Side-chain replacements in a minibinder against an actinomycete nitroreductase

The target was a nitroreductase from Actinomycetes, possibly one domain of it: MTGSQEAARRRARTRLLQKYLINPPSKLLTTLGLLRGHIILETTGRRSGKRRRTVLGAQRAGSVLWVVAEQGRHAGYVRNLISQPRVRVRVDGRWHDARATVLDQDDVDARLASFEDQKHVAMVRRFGTSLLTVSIELDGH

The starting design was an 81-residue minibinder: DDLMLYFILTRFIKVIVMLLDDDVDKEELQSQVTNLNKHVKENKDKMSPEAKALFKDFQKFMKAFSKENPGFKFDFEFVFE

Predicted starting complex, target first:
Amino acid sequence: MTGSQEAARRRARTRLLQKYLINPPSKLLTTLGLLRGHIILETTGRRSGKRRRTVLGAQRAGSVLWVVAEQGRHAGYVRNLISQPRVRVRVDGRWHDARATVLDQDDVDARLASFEDQKHVAMVRRFGTSLLTVSIELDGH
Amino acid sequence: DDLMLYFILTRFIKVIVMLLDDDVDKEELQSQVTNLNKHVKENKDKMSPEAKALFKDFQKFMKAFSKENPGFKFDFEFVFE
């Protein structure tokens, strides 16, 4: 895909979002502030090589952000971080470079029990289809 | 159902963040939108007026997006008039 065509498609999507979802960037920031214990994870798309961002519930323990992927390896961001473990994450209002690792041997039930945000835990337990622990180690620790 | 609405909102936010990316993964977007719409449809009558308004606006966005992007194949029914 040419960069010119991609840029035009991005502008069209942005115009539509702005037209129908008034002030989406401001509303999203407000919503993220209301969803305590959530981060923004940025991975490299395994096919495109481009930045991909998603919002995840996470528990911070020192230099590690713990995530339980609700759809396991079916999730796009999981497939991306397996392909390129070097990621970026926004937590506590700041972007960090980090390394993400899938931990197949982790005790998911014990991991979820360690989360402070029990509403998030309840959501993961009720709606998760394949639970998989991901650790995100922040650089500079 | 507070937990279901919380879940639906997190899925909505994931879709919005994806749409703001430089390039959209077609298959991932189609999957996430289909999943979101399923949950919205199943819980339409249980939503607050604010949540209904949000998803009515999102439905209008999706109608326009689909018209402008015919290569996307969304397996979903429009829930609101």
């Amino acid at each position: 895909m040419t960069g010119s065509q991609e840029a035009a498609r991005r502008r069209a999507r942005t115009r539509l979002l702005q037209k129908y979802l008034i002030n989406p960037p401001s509303k999203l920031l407000t919503t993220l502030g209301l969803l305590r214990g959530h981060i923004i994870l940025e991975t490299t798309g395994r096919r495109s090589g481009k930045r991909r961002r998603t919002v995840l519930g996470a528990q911070r323990a020192g230099s590690v952000l713990w995530v339980v992927a609700e759809q396991g390896r079916h999730a796009g961001y999981v497939r991306n971080l397996i392909s390129q473990p070097r990621v970026r994450v926004r937590v506590d209002g700041r972007w960090h470079d980090a390394r993400a690792t899938v931990l197949d041997q982790d005790d998911v039930d014990a991991r979820l029990a360690s989360f402070e945000d029990q509403k998030h835990v309840a959501m993961v337990r009720r709606f998760g289809t394949s639970l998989l622990t991901v650790s995100i180690e922040l650089d500079g620790h | 159902d507070d937990l279901m609405l919380y879940f639906i909102l997190t899925r909505f936010i994931k879709v919005i963040v994806m749409l703001l990316d430089d390039d959209v993964d077609k298959e991932e977007l189609q999957s996430q939108v289909t999943n979101l719409n399923k949950h919205v449809k199943e819980n339409k009558d249980k939503m607050s007026p604010e949540a209904k308004a949000l998803f009515k606006d999102f439905q209008k966005f999706m109608k326009a997006f689909s018209k402008e992007n015919p290569g996307f194949k969304f397996d979903f029914e429009f829930v609101f008039e």

The site combined hydrophobic helix surfaces, around target L16, L17 and Y20 and around M123 and F127, with a basic strand stretch from K50 to V55. The binder met it with its first and third helices and an acidic loop. All structures and binding outcomes here were computed, not measured. Each candidate was built from the current lead, initially the starting design, and compared with it.

Candidate 1. For the D22E+D57Q variant, predicted affinity rose. In the binder's loop, position 22 lost its salt bridges to target R10 and R51 and its backbone hydrogen bond to R13, while Q57 in helix 3 came to rest against target P25. Binder D25 gained a salt bridge to target R52 and E28 a hydrogen bond to the G76 backbone, though binder I13 and K14 let go of target V55. Neither replacement could be credited alone, and both were carried forward.

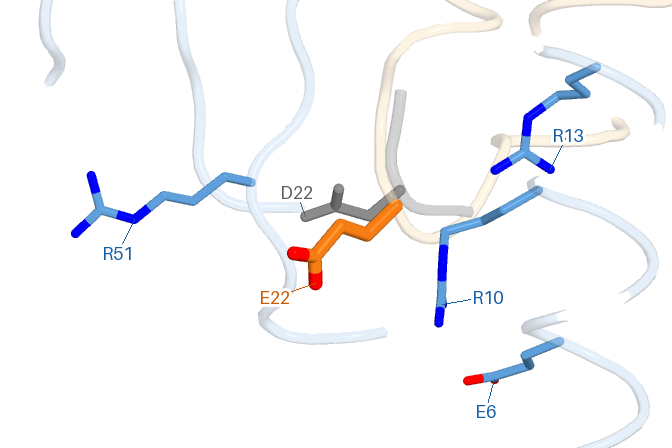
D22E near target R10, R13 and R51, with the old side chain gray, the new one orange and target residues blue. Here and below, any dashes link polar atoms that lie close in one sampled model; the text goes by what most predictions agree on, which may be fewer bonds.

Candidate 2. Introducing L3F lowered predicted binding. At the start of helix 1, phenylalanine lay against the same target residues as leucine had: A122, M123, R126 and F127. The contacts did not explain the loss, though a rigid ring may have fitted less well.

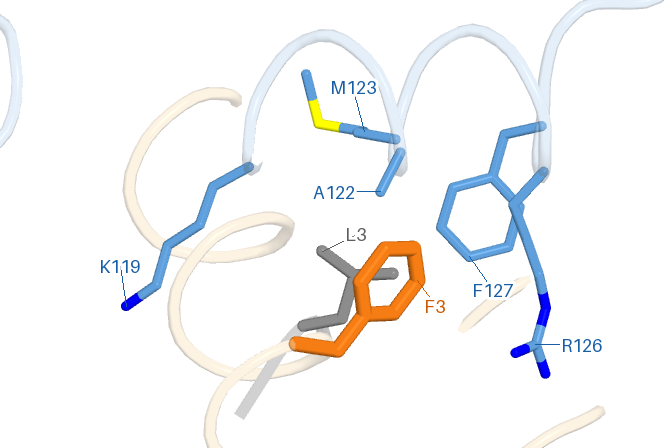
L3F beside target A122, M123, R126 and F127.

Candidate 3. The D2Y+F61E mutant was classified as strongly affinity-reducing in the prediction, and the model could not place it reliably. Binder D2 had only grazed target K119, whereas F61 in helix 3 had covered target L16, L17 and Y20. Putting a charge on that hydrophobic patch was the likelier cause.

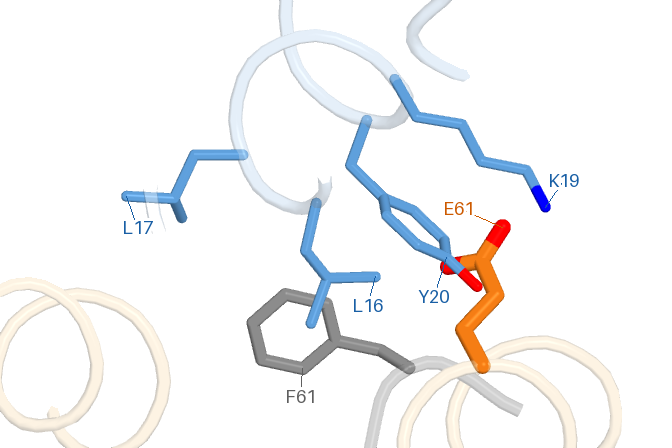
F61E, laid onto the earlier design's pose, with target L16, L17 and Y20.

Candidate 4. Modelled next was L3W+E68Y, which appeared to impair binding severely. Binder W3 reached target K119 but gave up M123 and F127, while position 68 stayed against target A12. Together with L3F, this suggested that position 3 suited leucine better than an aromatic ring, although E68Y may have contributed.

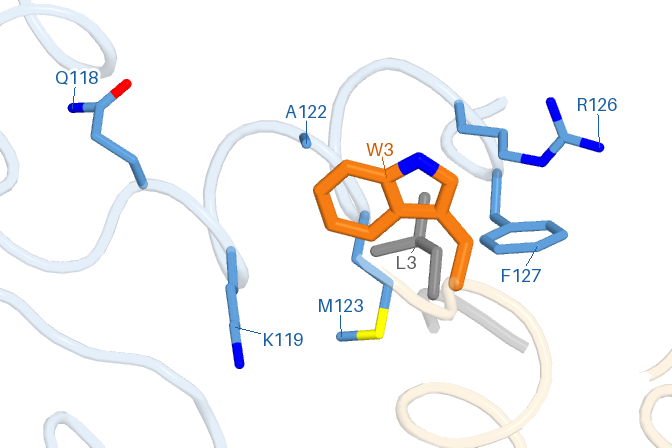
L3W with target K119, A122, M123, R126 and F127.

Candidate 5. For L9A+Q57L, the predicted affinity class was essentially unaltered. Shortening binder L9 exchanged contact with target T31 for a faint touch on L32, and position 57 moved from target P25 to Y20. Binder E28 also lost its hydrogen bond. Either the changes mattered little or they offset each other, and the current lead was kept.

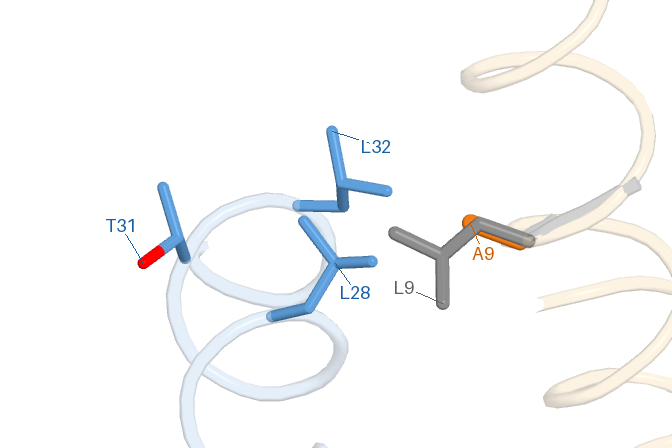
L9A near target L28, T31 and L32.

Candidate 6. For M18A+A64D, predicted binding was higher. Binder position 18 only brushed target R53 with either side chain. In helix 3, A64 had leaned on target L16, whereas D64 hydrogen-bonded to Y20, plausibly a good use of a polar group at the edge of a hydrophobic patch. Binder K14 regained the target V55 backbone, although salt bridges to target K50 and R52 were lost. The pair entered the current lead.

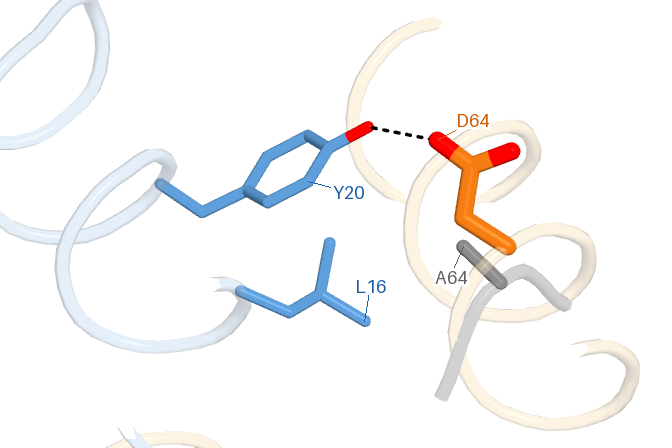
A64D beside target L16 and Y20.

Candidate 7. For the D21Q+N43Y variant, predicted affinity fell. In the loop, Q21 kept the aspartate's contacts with target R52 and R53 and added one to R13, but removed a negative charge from a basic neighbourhood. In helix 2, Y43 lost the asparagine's hydrogen bond to target R126, and binder H39 left target F127. Either replacement could have been responsible.

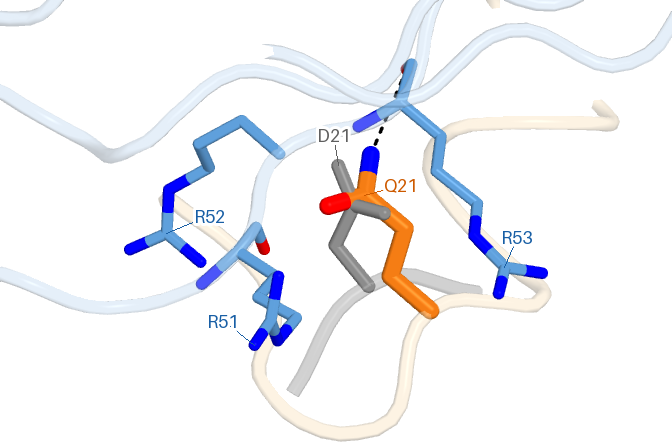
D21Q alongside target R51, R52 and R53.

Candidate 8. Introducing K14V+A18D sharply lowered predicted binding and left no dependable pose. Binder K14 in helix 1 had hydrogen-bonded to the backbone of target V55, which a valine side chain cannot do. That loss offered one explanation, but the effect of D18, at a position that had scarcely met target R53, could not be separated from it.

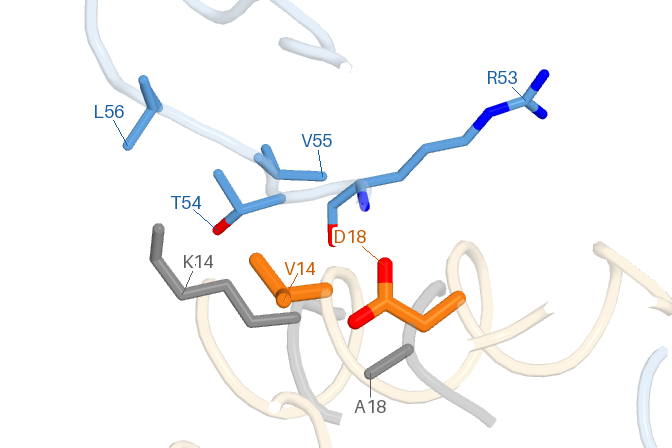
K14V+A18D near target R53, T54, V55 and L56.

Candidate 9. The E27R+F61M mutant was predicted to be affinity-reducing. Binder R27 in helix 2 placed a positive charge near target R47, and M61 kept target Y20 but lost the phenylalanine's contact with L17. Charge repulsion and thinner hydrophobic cover were both plausible costs.

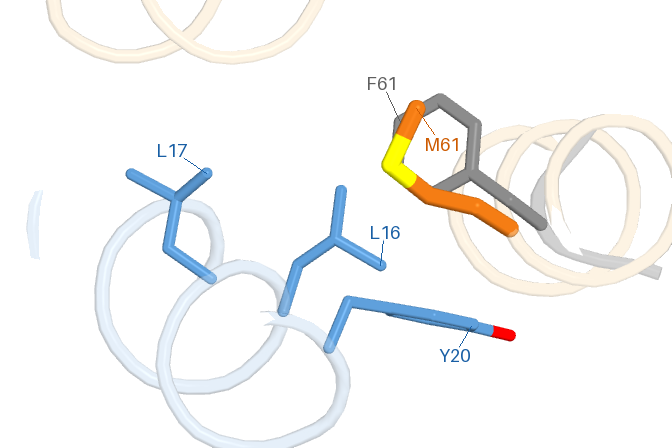
F61M with target L16, L17 and Y20.

Candidate 10. E28L, when modelled, appeared to impair binding. Leucine in helix 2 still touched target G76 but could not hydrogen-bond to its backbone as glutamate had. The exposed backbone of this loop seemed to prefer a polar partner.

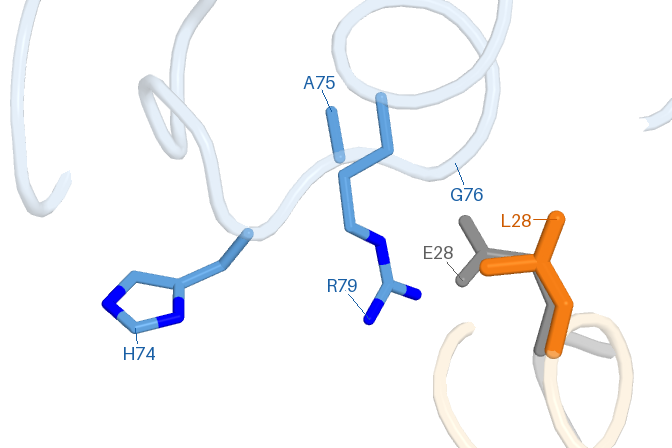
E28L beside target H74, A75, G76 and R79.

Candidate 11. For D64G, the predicted affinity class was compromised. Glycine lost the hydrogen bond to target Y20 and made only marginal contact with L16. This supported a useful role for the aspartate, although glycine may also have loosened helix 3.

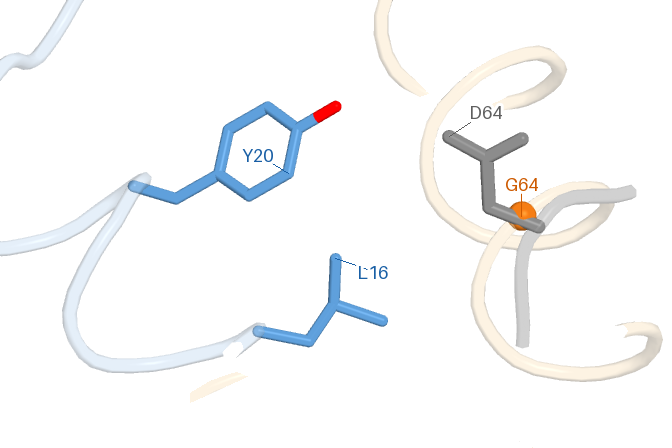
D64G near target L16 and Y20.

Candidate 12. For I13V+D23Q, predicted binding was much lower. The smaller V13 in helix 1 met target L35 instead of V55. Binder Q23 kept the aspartate's contacts with target K50 and R52, but without its complementary charge. Binder V17 and D21 also lost packing against target R53 and R52, respectively, suggesting a poorer fit along the strand.

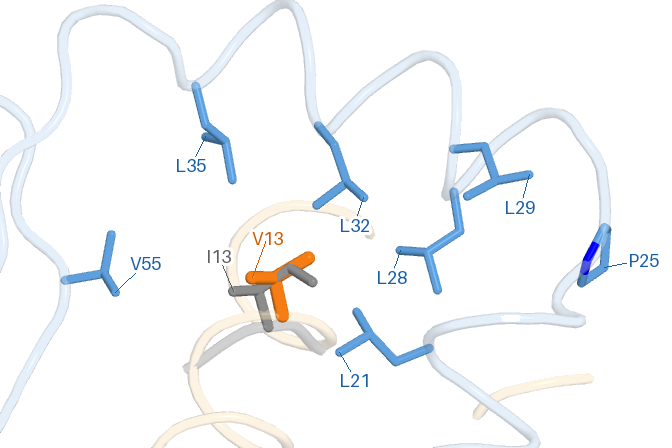
I13V among target L29, L32, L35 and V55.

Candidate 13. For the R11V+D21P variant, predicted affinity fell steeply. Binder R11 in helix 1 had formed a salt bridge with target E70, and D21 had lain against target R52 and hydrogen-bonded to the R53 backbone. Neither new residue held a lasting contact. Two polar anchors went at once, and proline may also have distorted the loop.

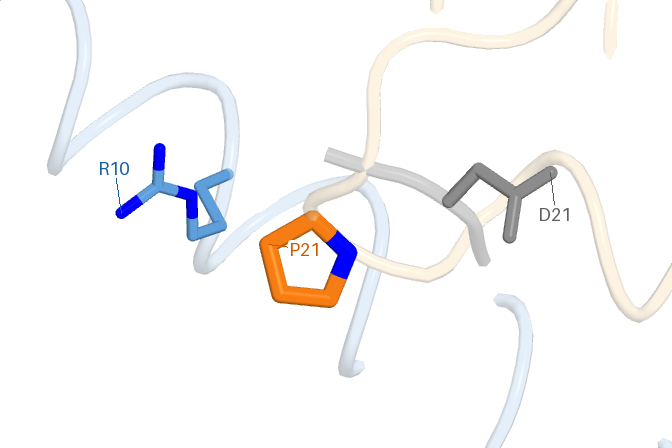
D21P, with the old binder laid onto the new pose and target R10 drawn.

Candidate 14. Introducing F7L+D25Q lowered predicted binding. Binder L7 still met target M123 and F127, and Q25 lay closer against target R52 than the aspartate had. The contacts gave no clear reason, but a smaller hydrophobic surface or the lost negative charge may have mattered.

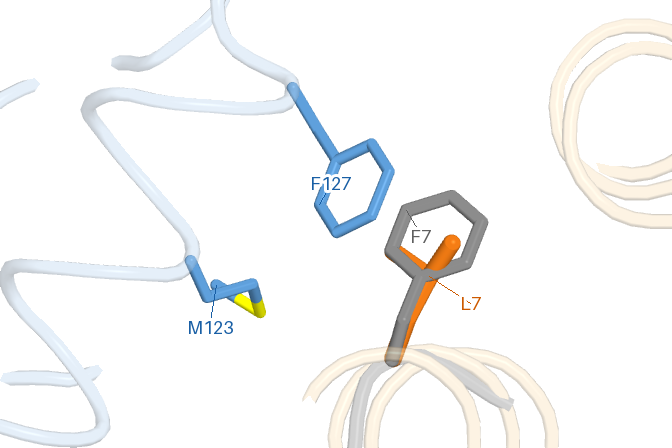
F7L against target M123 and F127.

Candidate 15. The K14R mutant was classified by the model as affinity-enhancing. Arginine kept the lysine's hydrogen bond to the target V55 backbone and added a salt bridge to target E70. Its long side chain and broad guanidinium group apparently served both partners at once. This replacement joined the current lead.

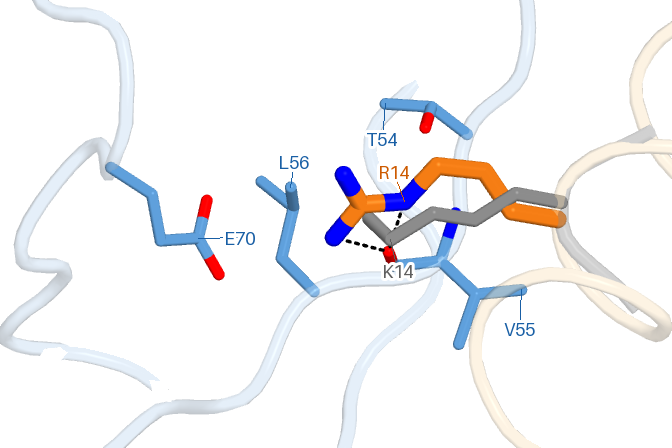
K14R with target T54, V55, L56 and E70.

Candidate 16. In the model, I13S+E28A appeared to impair binding greatly. Binder I13, by then nestled against target L29 and L34, became a small polar serine that only skimmed L32, L35 and V55. Binder A28 lost both packing and hydrogen bonding at target G76. New salt bridges from binder E22 to target R10 and R51 did not compensate. Both losses echoed earlier candidates, though their shares were unknown.

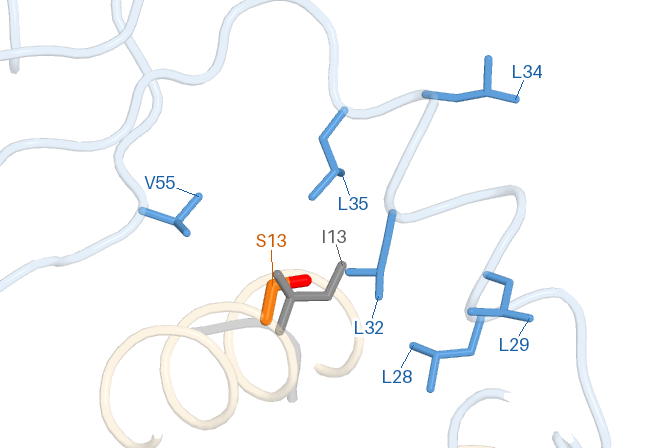
I13S among target L29, L32, L34, L35 and V55.

The best design overall was candidate 15, carrying K14R+M18A+D22E+D57Q+A64D. It had a confidently modelled interface and was predicted to bind far better than the starting design.

Its sequence was: DDLMLYFILTRFIRVIVALLDEDVDKEELQSQVTNLNKHVKENKDKMSPEAKALFKQFQKFMKDFSKENPGFKFDFEFVFE

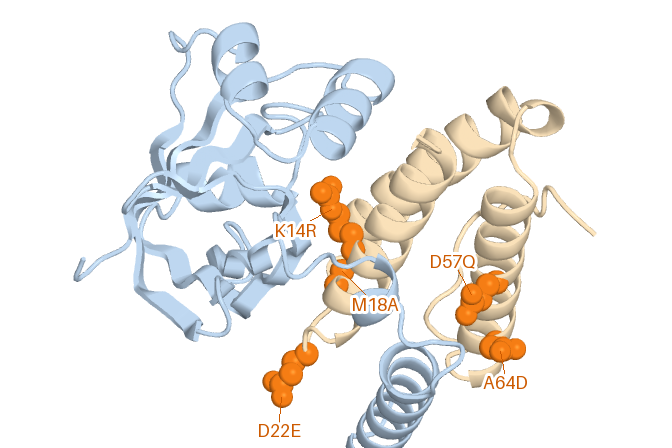
The final complex, with the target pale blue, the binder pale orange and side chains that differ from the start shown as orange spheres.

The predictions favored a binder with well-fitted hydrophobic side chains in three places: L3 and F7 on target M123 and F127, I13 near target L29 and L34, and F61 over target L16, L17 and Y20. Around these they favored specific polar partners: binder R14 for the target V55 backbone and E70, E28 for the G76 backbone, and D64 for Y20. Binder R11 facing target E70, N43 facing R126, and aspartates at 21, 23 and 25 along the basic strand also appeared worth keeping.

The predictions disfavored aromatic rings at binder position 3, nonpolar residues at 28, glycine at 64, smaller or charged substitutes at 7, 13 and 61, and a positive charge near target R47. Single replacements supported the preferences at 3, 14, 28 and 64, while the rest came from paired changes and were less certain.